Here is the target, shikimate kinase from Actinomycetes: MVSRSGEERAAQVAGDEGARGRSGVRPSATEGMSGEERAAQVAGDEGARGRSGVRPSATEGMSGEERGDGGARPRVVLIGPPGAGKSTVGRLLAERWGLDLVDTDAEVESATGRTISDIFVEDGEPAFRALEVEAVRAAVRRPGVLALGGGAPMQEPVQELIADLPVVLLEVGIADASPRIGFDRSRPLLSVNPRAQWSRLMEQRRPTYARLADVVVDTSGRSADDVATAVAAALEDGAP

And here is the starting design, a 68-residue minibinder with three helices: MKFTEEEIKEAGKELIKIFAEEEGVSLTEGYDFYRMNLEMLEEVLKKSDSPEEFIEEVKKILEKAKKQ

Modelled complex:
């Protein structure tokens, strides 16, 4: 994965020399699959029954079939580039609504007992992306605030899974970091600012985020609490 | 340059975590950073004598980039 002059691309990590049965072992130590799953179950059973059992006679003029009973789906799906505060804002929203924050990266680690770095390096990006789709598939059938990793919305199956959910894009204004990229053939790769490459990737993703979003909230210069308030307000206007 | 394949893999896992922490992003976004910079990483690896040196040199590059 290291050298391309050896032409051993990152994908090589998946099979070639490393396939000798080494470090495929993944300790299932940490937060894996435990606590959150059970806590969410318990919370859904007891607390919701007392209050949400007051479904206003369902006479809100809606057929019971359009959204099923709503309690089995995310209240909101948060997407956006790095630095937009998806997890922080998502946590604040989850606290406000008495829901769990569902972070797809954490869900993949819990389901596999492996860290994401291990999966990428040992199994490759396609394997991780398949696990990511499955994590979203499970998450869209549970209540919560769903925060997607930055690359998850690029996958068509993910786009299909969230198509009828309320999707909020948390957008950042691009503080101009104007990378000092000199076109200098005598100083090739080490002179390139690593953040410029990453910013280019984020700009490539922006049209997809914009297409998927039902609501866009600008996070620039705002506290996470202000952003959470804006998201909540926008969802009250649009729907459930 | 006397790294085994396993040492290279372990350094890669560590670098992905470092990228994520330094940029304040998820591990999947740290991987995006890693893969977008593979050519730079290859050049540093060629000049490094140990995995620890490799990681430290990459950290220096990241720190310098923060000032830009």
């Amino acid at each position: 994965m290291v050298s391309r002059s050896g032409e051993e691309r990152a994908a090589q990590v998946a099979g070639d020399e490393g396939a000798r049965g080494r470090s495929g072992v993944r300790p299932s130590a940490t937060e894996g699959m435990s606590g959150e799953e059970r806590a969410a179950q318990v919370a859904g059973d007891e607390g919701a029954r007392g209050r949400s059992g007051v479904r206003p006679s369902a006479t809100e003029g809606m057929s019971g079939e359009e959204r099923g009973d709503g309690g089995a789906r995310p209240r909101v799906v948060l997407i956006g580039p790095p630095g937009a505060g998806k997890s922080t804002v998502g946590r604040l929203l989850a606290e406000r609504w008495g829901l769990d924050l569902v972070d797809t990266d954490a869900e993949v680690e819990s389901a596999t007992g492996r860290t994401i770095s291990d999966i990428f390096v040992e199994d490759g990006e396609p394997a991780f992306r398949a696990l990511e789709v499955e994590a979203v598939r499970a998450a869209v059938r549970r209540p919560g605030v769903l925060a997607l990793g930055g690359g998850a919305p690029m996958q068509e199956p993910v786009q299909e899974l969230i198509a009828d959910l309320p999707v909020v894009l948390l957008e950042v204004g691009i503080a101009d970091a104007s990378p000092r990229i000199g076109f200098d053939r005598s100083r090739p790769l080490l002179s390139v600012n690593p953040r410029a490459q990453w910013s280019r990737l984020m700009e490539q993703r922006r049209p997809t985020y914009a297409r998927l979003a039902d609501v866009v909230v600008d996070t620039s210069g705002r506290s996470a609490d202000d952003v959470a308030t804006a998201v909540a307000a926008a969802l009250e206007d649009g729907a459930p | 340059m006397k790294f085994t394949e396993e040492e290279i893999k372990e350094a890669g896992k560590e670098l992905i975590k470092i990228f994520a922490e330094e940029e304040g992003v998820s591990l999947t976004e740290g991987y995006d950073f890693y893969r977008m910079n593979l050519e730079m990483l290859e050049e540093v690896l060629k000049k490094s004598d140990s995995p620890e040196e490799f990681i430290e040199e990459v950290k220096k590059i990241l720190e310098k980039a923060k000032k830009q």

The site mixes charged and hydrophobic surfaces. One side offers the target's D105 and a helical stretch from I116 to R129, rich in acidic residues. The other offers P194, R195, W198, L201 and R205, and loops carrying P82 and G150 complete the site. Every structure and binding outcome we will see is computed, and none is measured. Each mutant is built on, and compared with, the best design so far, which I call the parent.

We begin with L27E, at the start of the binder's second helix. Swapped into the parent, it boosts predicted binding. The leucine rests against the target's I116. Glutamate keeps that contact and adds a hydrogen bond to the backbone of the target's S117, as the binder shifts position. That bond plausibly outweighs the cost of approaching the target's negative E109. L27E is carried forward.

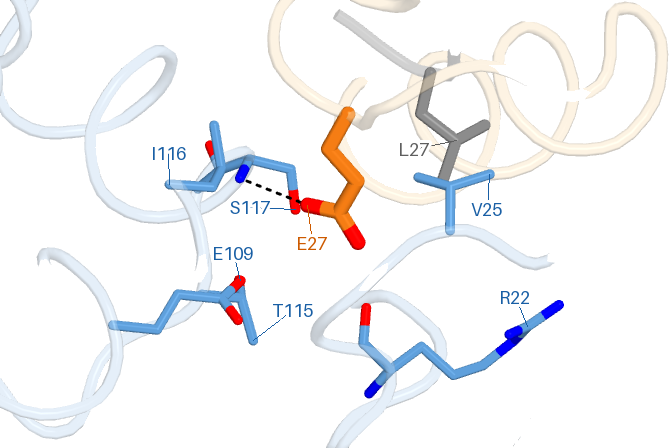
L27E near the target's E109, I116 and S117, with the old side chain gray, the new one orange and target residues blue. Here and below, any dashes link polar atoms that lie close in one sampled model; the description keeps to bonds found in a majority of the models.

Next door, the binder bearing T28I is predicted to underperform the parent badly. Threonine hydrogen bonds to the target's D105 and sits against F120 and F128. With isoleucine, no reliable bound arrangement emerges. The likely trouble is that a larger, wholly nonpolar side chain replaces the hydroxyl facing an aspartate.

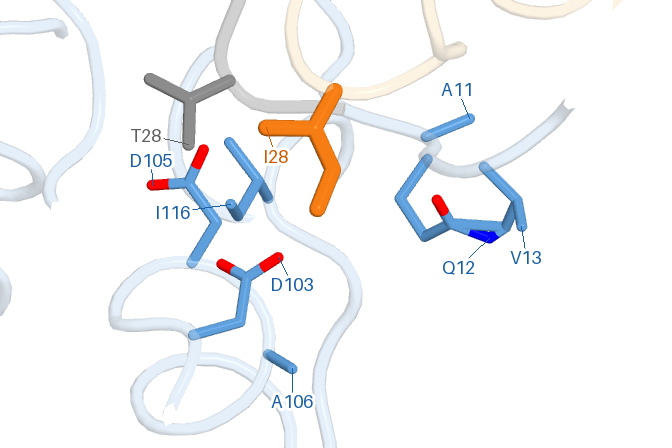
T28I with target residues including D103, D105, A106 and I116.

The A20I substitution, in the first helix, sharply reduces predicted affinity. Neither alanine nor isoleucine makes steady contact with the target here, so the effect looks indirect. The binder moves, and its E29 loses a hydrogen bond to the backbone of the target's G150. Perhaps the added bulk disturbs how the binder's helices fit together.

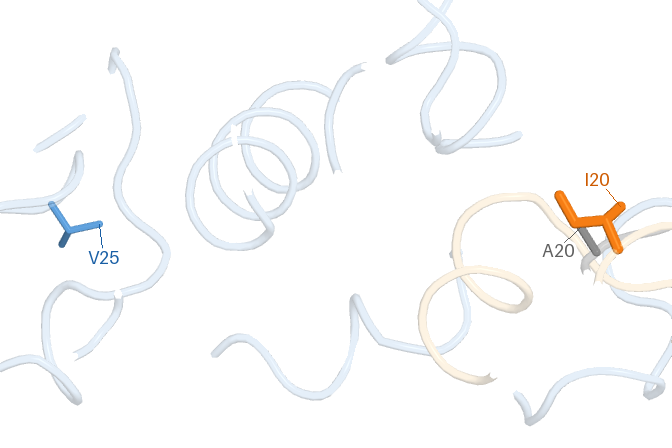
A20I with the target's V25.

Now take F33Y, in the second helix: predicted binding goes up. Both rings lie against the target's P194, R195 and W198, a good setting for a flat aromatic side chain. The new hydroxyl has no evident partner, so local contacts do not explain the gain. The binder does resettle, however, and its Y31 gains a hydrogen bond to the target's E125, which may help. F33Y joins L27E in the parent.

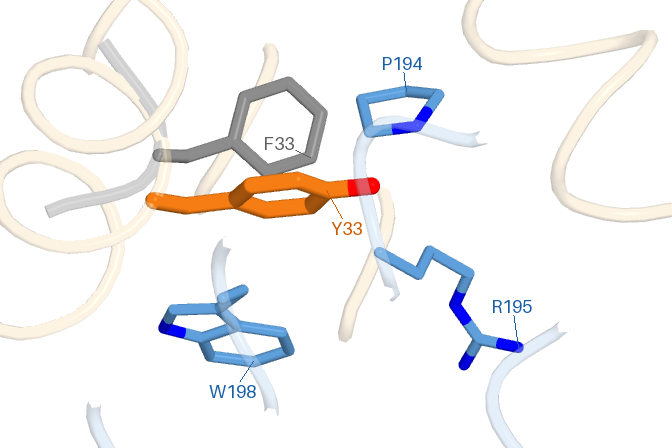
F33Y with the target's P194, R195 and W198.

Introduced together, K13R, N37G and E42D severely impair predicted binding. In the parent, K13 lies along the target's S117 and V121 and forms salt bridges with D118 and E122. N37 hydrogen bonds to the backbone of the target's P194, while E42 has no steady partner. The mutant finds no dependable placement. Arginine keeps the charge but changes its shape, and glycine removes a side chain and tends to destabilize a helix. We cannot separate these effects.

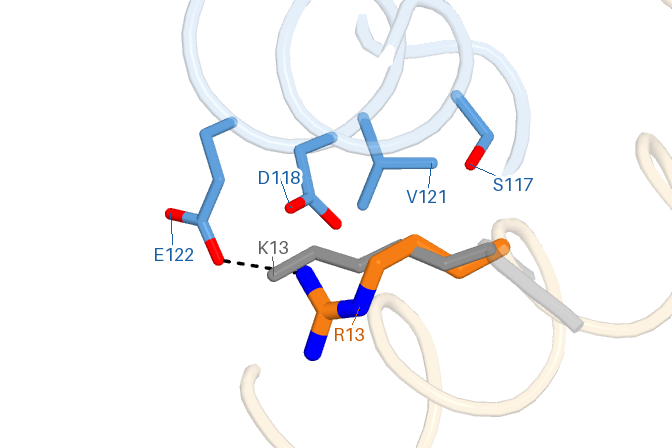
K13R with the target's S117, D118, V121 and E122.

The binder bearing I8M, T28R and E42M is expected to fall far short of the parent. Again, there is no trustworthy model of the complex. The binder's positions 8 and 42 have no steady target contact in the parent, so suspicion falls on T28R. Arginine could in principle pair with the target's D105, but may be too long for the space beside F128. That remains a guess with the other mutations present.

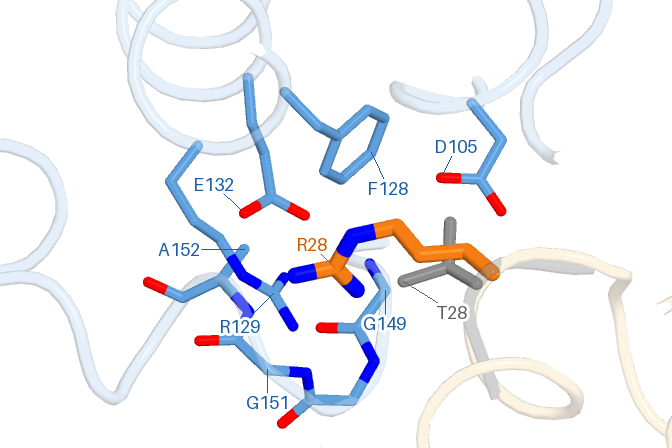
T28R, with the mutant laid onto the parent's pose, near the target's D105, F128, R129 and E132.

The combination of E22V, T28S and K66A greatly enhances predicted affinity. Serine keeps the hydrogen bond to the target's D105 and the contact with F128, gives up F120, and adds a bond to D105 through its own backbone. Shedding threonine's methyl group may let the helix sit closer. The binder's position 22 has no steady contact before or after, and A66, in the third helix, only grazes the target's R195. Serine offers the most visible explanation, but the credit belongs to the set, and all three enter the parent.

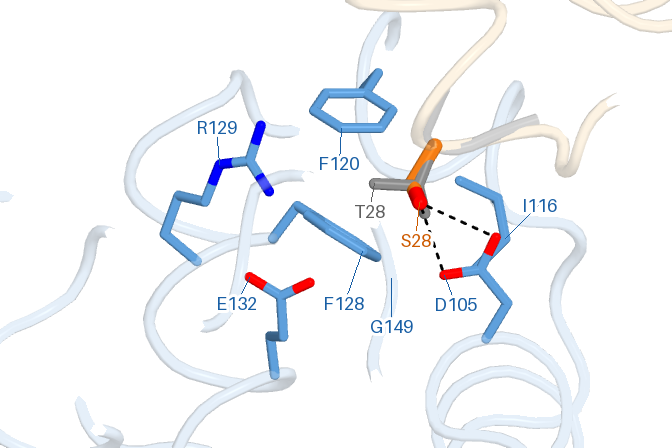
T28S with the target's D105, I116, F120 and F128.

Consider K13H, Y33V and N37I: predicted binding goes down steeply. The mutant has no convincing docked position, and each mutation removes something the parent uses. Histidine is shorter than lysine and mostly uncharged, a poor partner for the target's D118 and E122. Valine cannot cover P194, R195 and W198 on the target as a ring does, and isoleucine's side chain cannot hydrogen bond to the P194 backbone. Any of these could contribute.

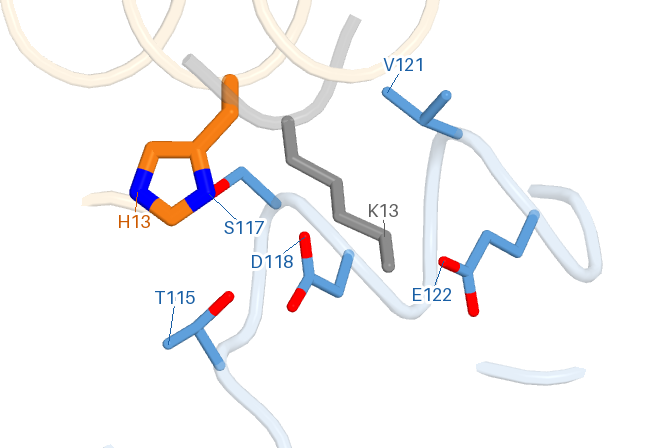
K13H with the target's S117, D118, V121 and E122.

Swapped into the parent, E23Y, Y33L and A66K impair modelled binding. E23, at the end of the first helix, forms a salt bridge with the target's R195 and leans on W198, whereas tyrosine only brushes P194 and R195. Leucine at the binder's position 33 retains just W198, and K66 has no steady contact. The binder shifts, and its N37 loses the bond to the target's P194. The grip on this side seems to loosen broadly, with no single mutation isolated.

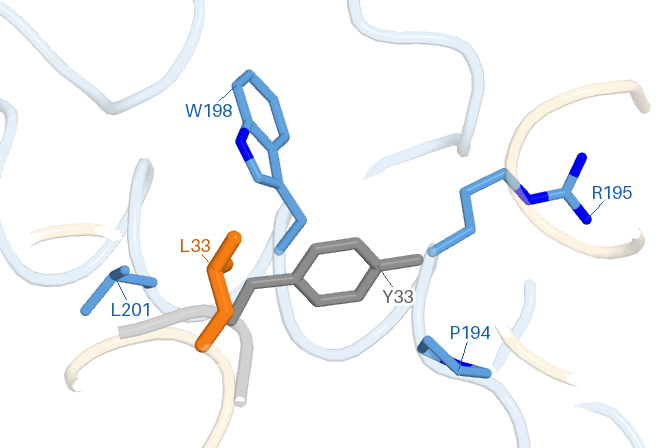
Y33L with the target's P194, R195, W198 and L201.

The binder bearing I16V, S26E and Q68L underperforms the parent by a wide margin in the prediction. V16 still touches the target's S117, as isoleucine does, and the terminal leucine finds a new contact with the target's L190. But S26, in the loop before the second helix, hydrogen bonds to the target's D105, and glutamate loses that bond as the binder repositions. Replacing a hydroxyl with a negative charge beside an aspartate is the likeliest cause, though it is not tested alone.

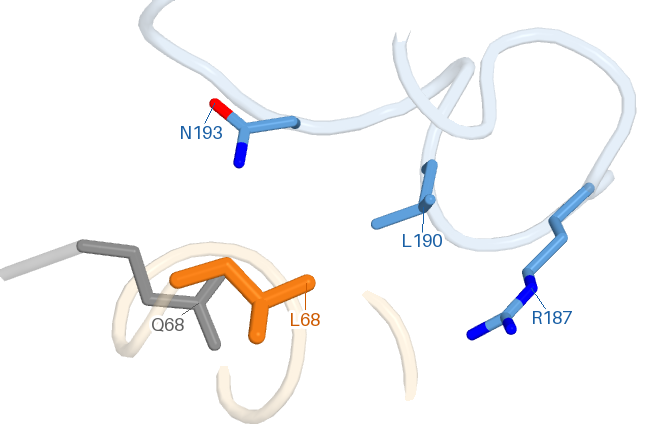
Q68L with the target's R187, L190 and N193.

The L62W substitution, in the third helix, reduces predicted affinity. Tryptophan touches the target's P194 just as leucine does, but other contacts suffer. The binder's Y33 comes off P194, and its E23 comes off the target's W198. The larger ring probably crowds its neighbors.

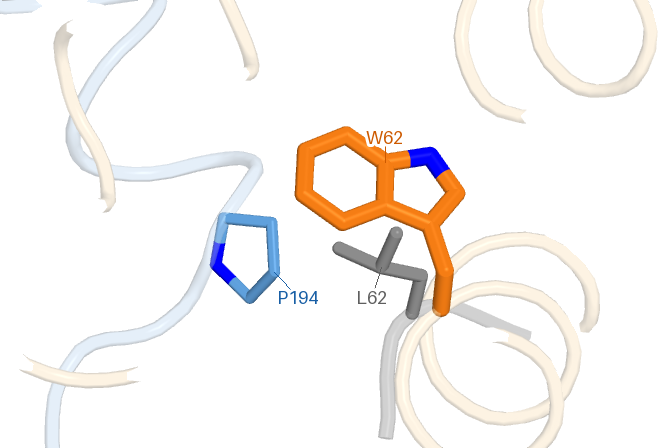
L62W with the target's P194.

With E23K, computed binding goes down a long way. The glutamate's salt bridge to the target's R195 and its contact with W198 both disappear. Lysine instead touches the target's I181 and hydrogen bonds to the backbone of R180. The binder moves, and its V25 and Y33 leave the target's P82 and P194, respectively. This single mutation suggests that the negative charge facing R195 helps hold the binder in place.

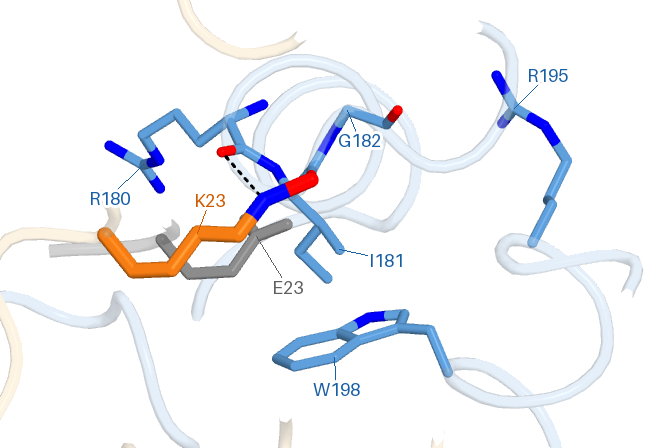
E23K with the target's R180, I181, R195 and W198.

Placed in the parent, E29P drastically impairs predicted binding. This glutamate, early in the second helix, nestles against the target's P82 and G150, forms a salt bridge with K86 and hydrogen bonds to the G150 backbone. The proline mutant has no reliable bound structure. Proline offers neither the charge nor a backbone NH and may distort the helix, so both chemistry and shape could be at fault.

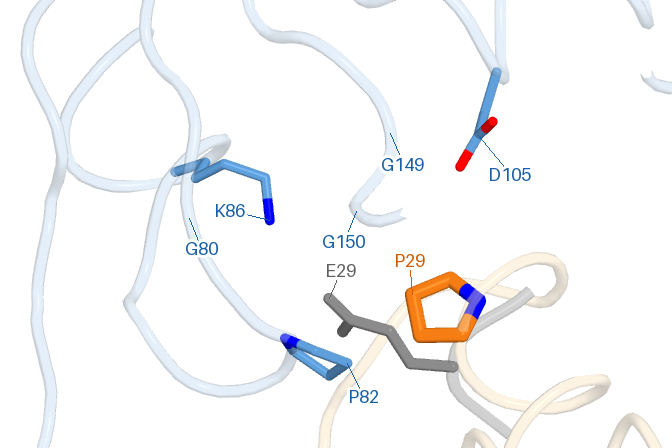
E29P with the target's P82, K86, D105 and G150.

The binder bearing I16L, S28T and R35E is predicted to do much worse than the parent. It cannot be placed with confidence. In the parent, I16 touches the target's S117, S28 bonds to D105, and R35 forms a salt bridge with E125. R35E would turn that last attraction into repulsion, although it might suit the target's nearby R205. Earlier parents dock with threonine at position 28, so its return seems unlikely to be the whole explanation.

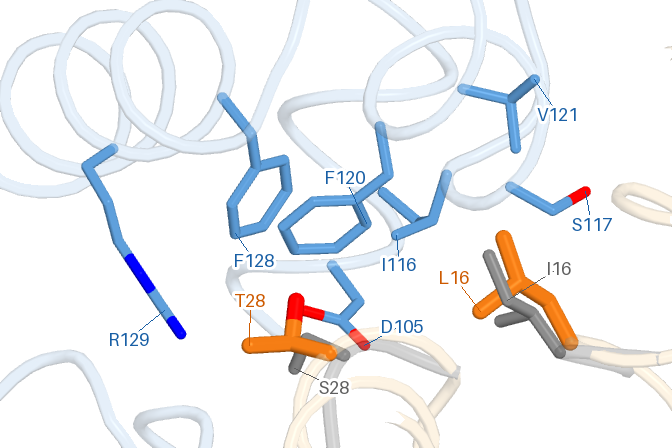
S28T and I16L, with the mutant laid onto the parent's pose, near the target's D105, S117, F120 and F128.

Together, K13E, E27R and A65R greatly reduce expected affinity. No credible complex results. K13E would set a negative charge against the target's D118 and E122. E27R replaces the residue bonded to the target's S117 backbone, and A65R puts a long, positive side chain where alanine fits against the target's P194 and R195. Each is a plausible liability, and we cannot apportion the loss.

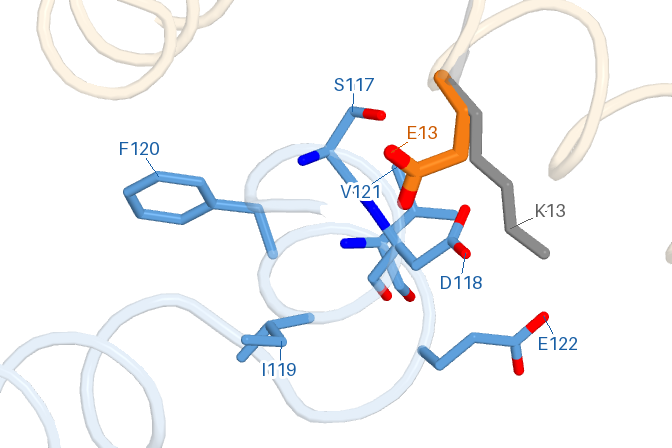
K13E, with the mutant laid onto the parent's pose, near the target's S117, D118, V121 and E122.

Now A66K on its own: predicted binding stays about where it is. Lysine, like alanine, just skims the target's R195. Elsewhere the binder gains contacts with the target's R187 and L190 and loses some with P194 and W198. Since restoring this lysine matters so little, the earlier gain from E22V, T28S and K66A probably comes from one or both of the first two. The parent keeps alanine.

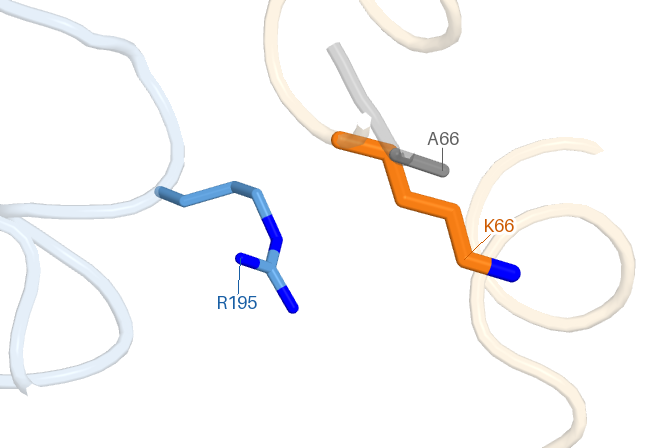
A66K with the target's R195.

Swapped into the parent, E5V does not appreciably alter predicted binding. The binder shifts, but neither side chain at this position, early in the first helix, holds a steady contact with the target. That fits a residue with little role in binding, and the parent stays as it is.

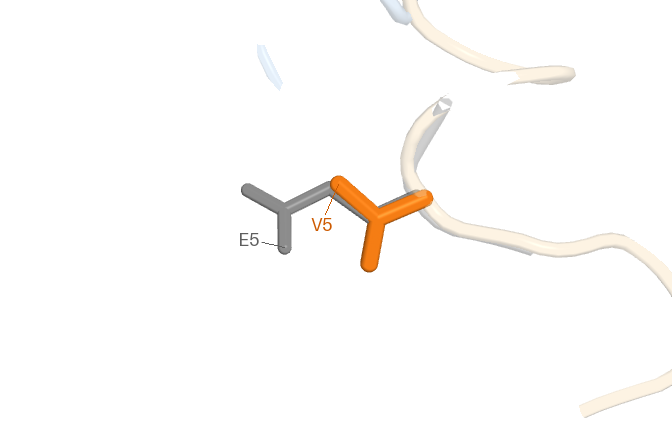
E5V, with the parent laid onto the mutant's pose and no target residue close enough to be drawn.

The best design overall therefore carries E22V, L27E, T28S, F33Y and K66A. It is predicted to bind far better than the starting design, with a confidently modelled interface.

Here is its sequence: MKFTEEEIKEAGKELIKIFAEVEGVSESEGYDYYRMNLEMLEEVLKKSDSPEEFIEEVKKILEKAAKQ

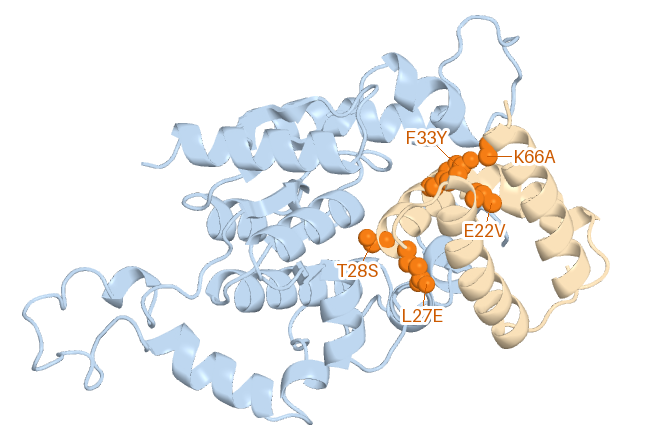
The whole final complex, with the target pale blue, the binder pale orange and side chains that differ from the start shown as orange spheres.

So what does this target want? The predictions favor a closely fitted polar stretch at binder positions 26 to 29. That means small hydroxyl side chains at 26 and 28 for the target's D105, glutamate at 27 for its S117 backbone, and glutamate at 29 for its K86 and G150. On the target's P194, R195 and W198 surface, they favor an aromatic ring at binder position 33, tyrosine over phenylalanine, with glutamate at 23 to meet R195.

The modelled interface also uses the binder's K13 against the target's D118 and E122, R35 against E125, and N37 against the P194 backbone. The case for keeping these is less direct, because they change only alongside other mutations. The binder's Y31, D32 and M36 add contacts but are never varied, while positions 5 and 66 tolerate the swaps tried.

The predictions argue against a larger hydrophobic residue at binder position 28, a positive charge at 23 and proline at 29. They also disfavor extra bulk at 20 and 62, where a bigger side chain appears to cost contacts elsewhere in the interface.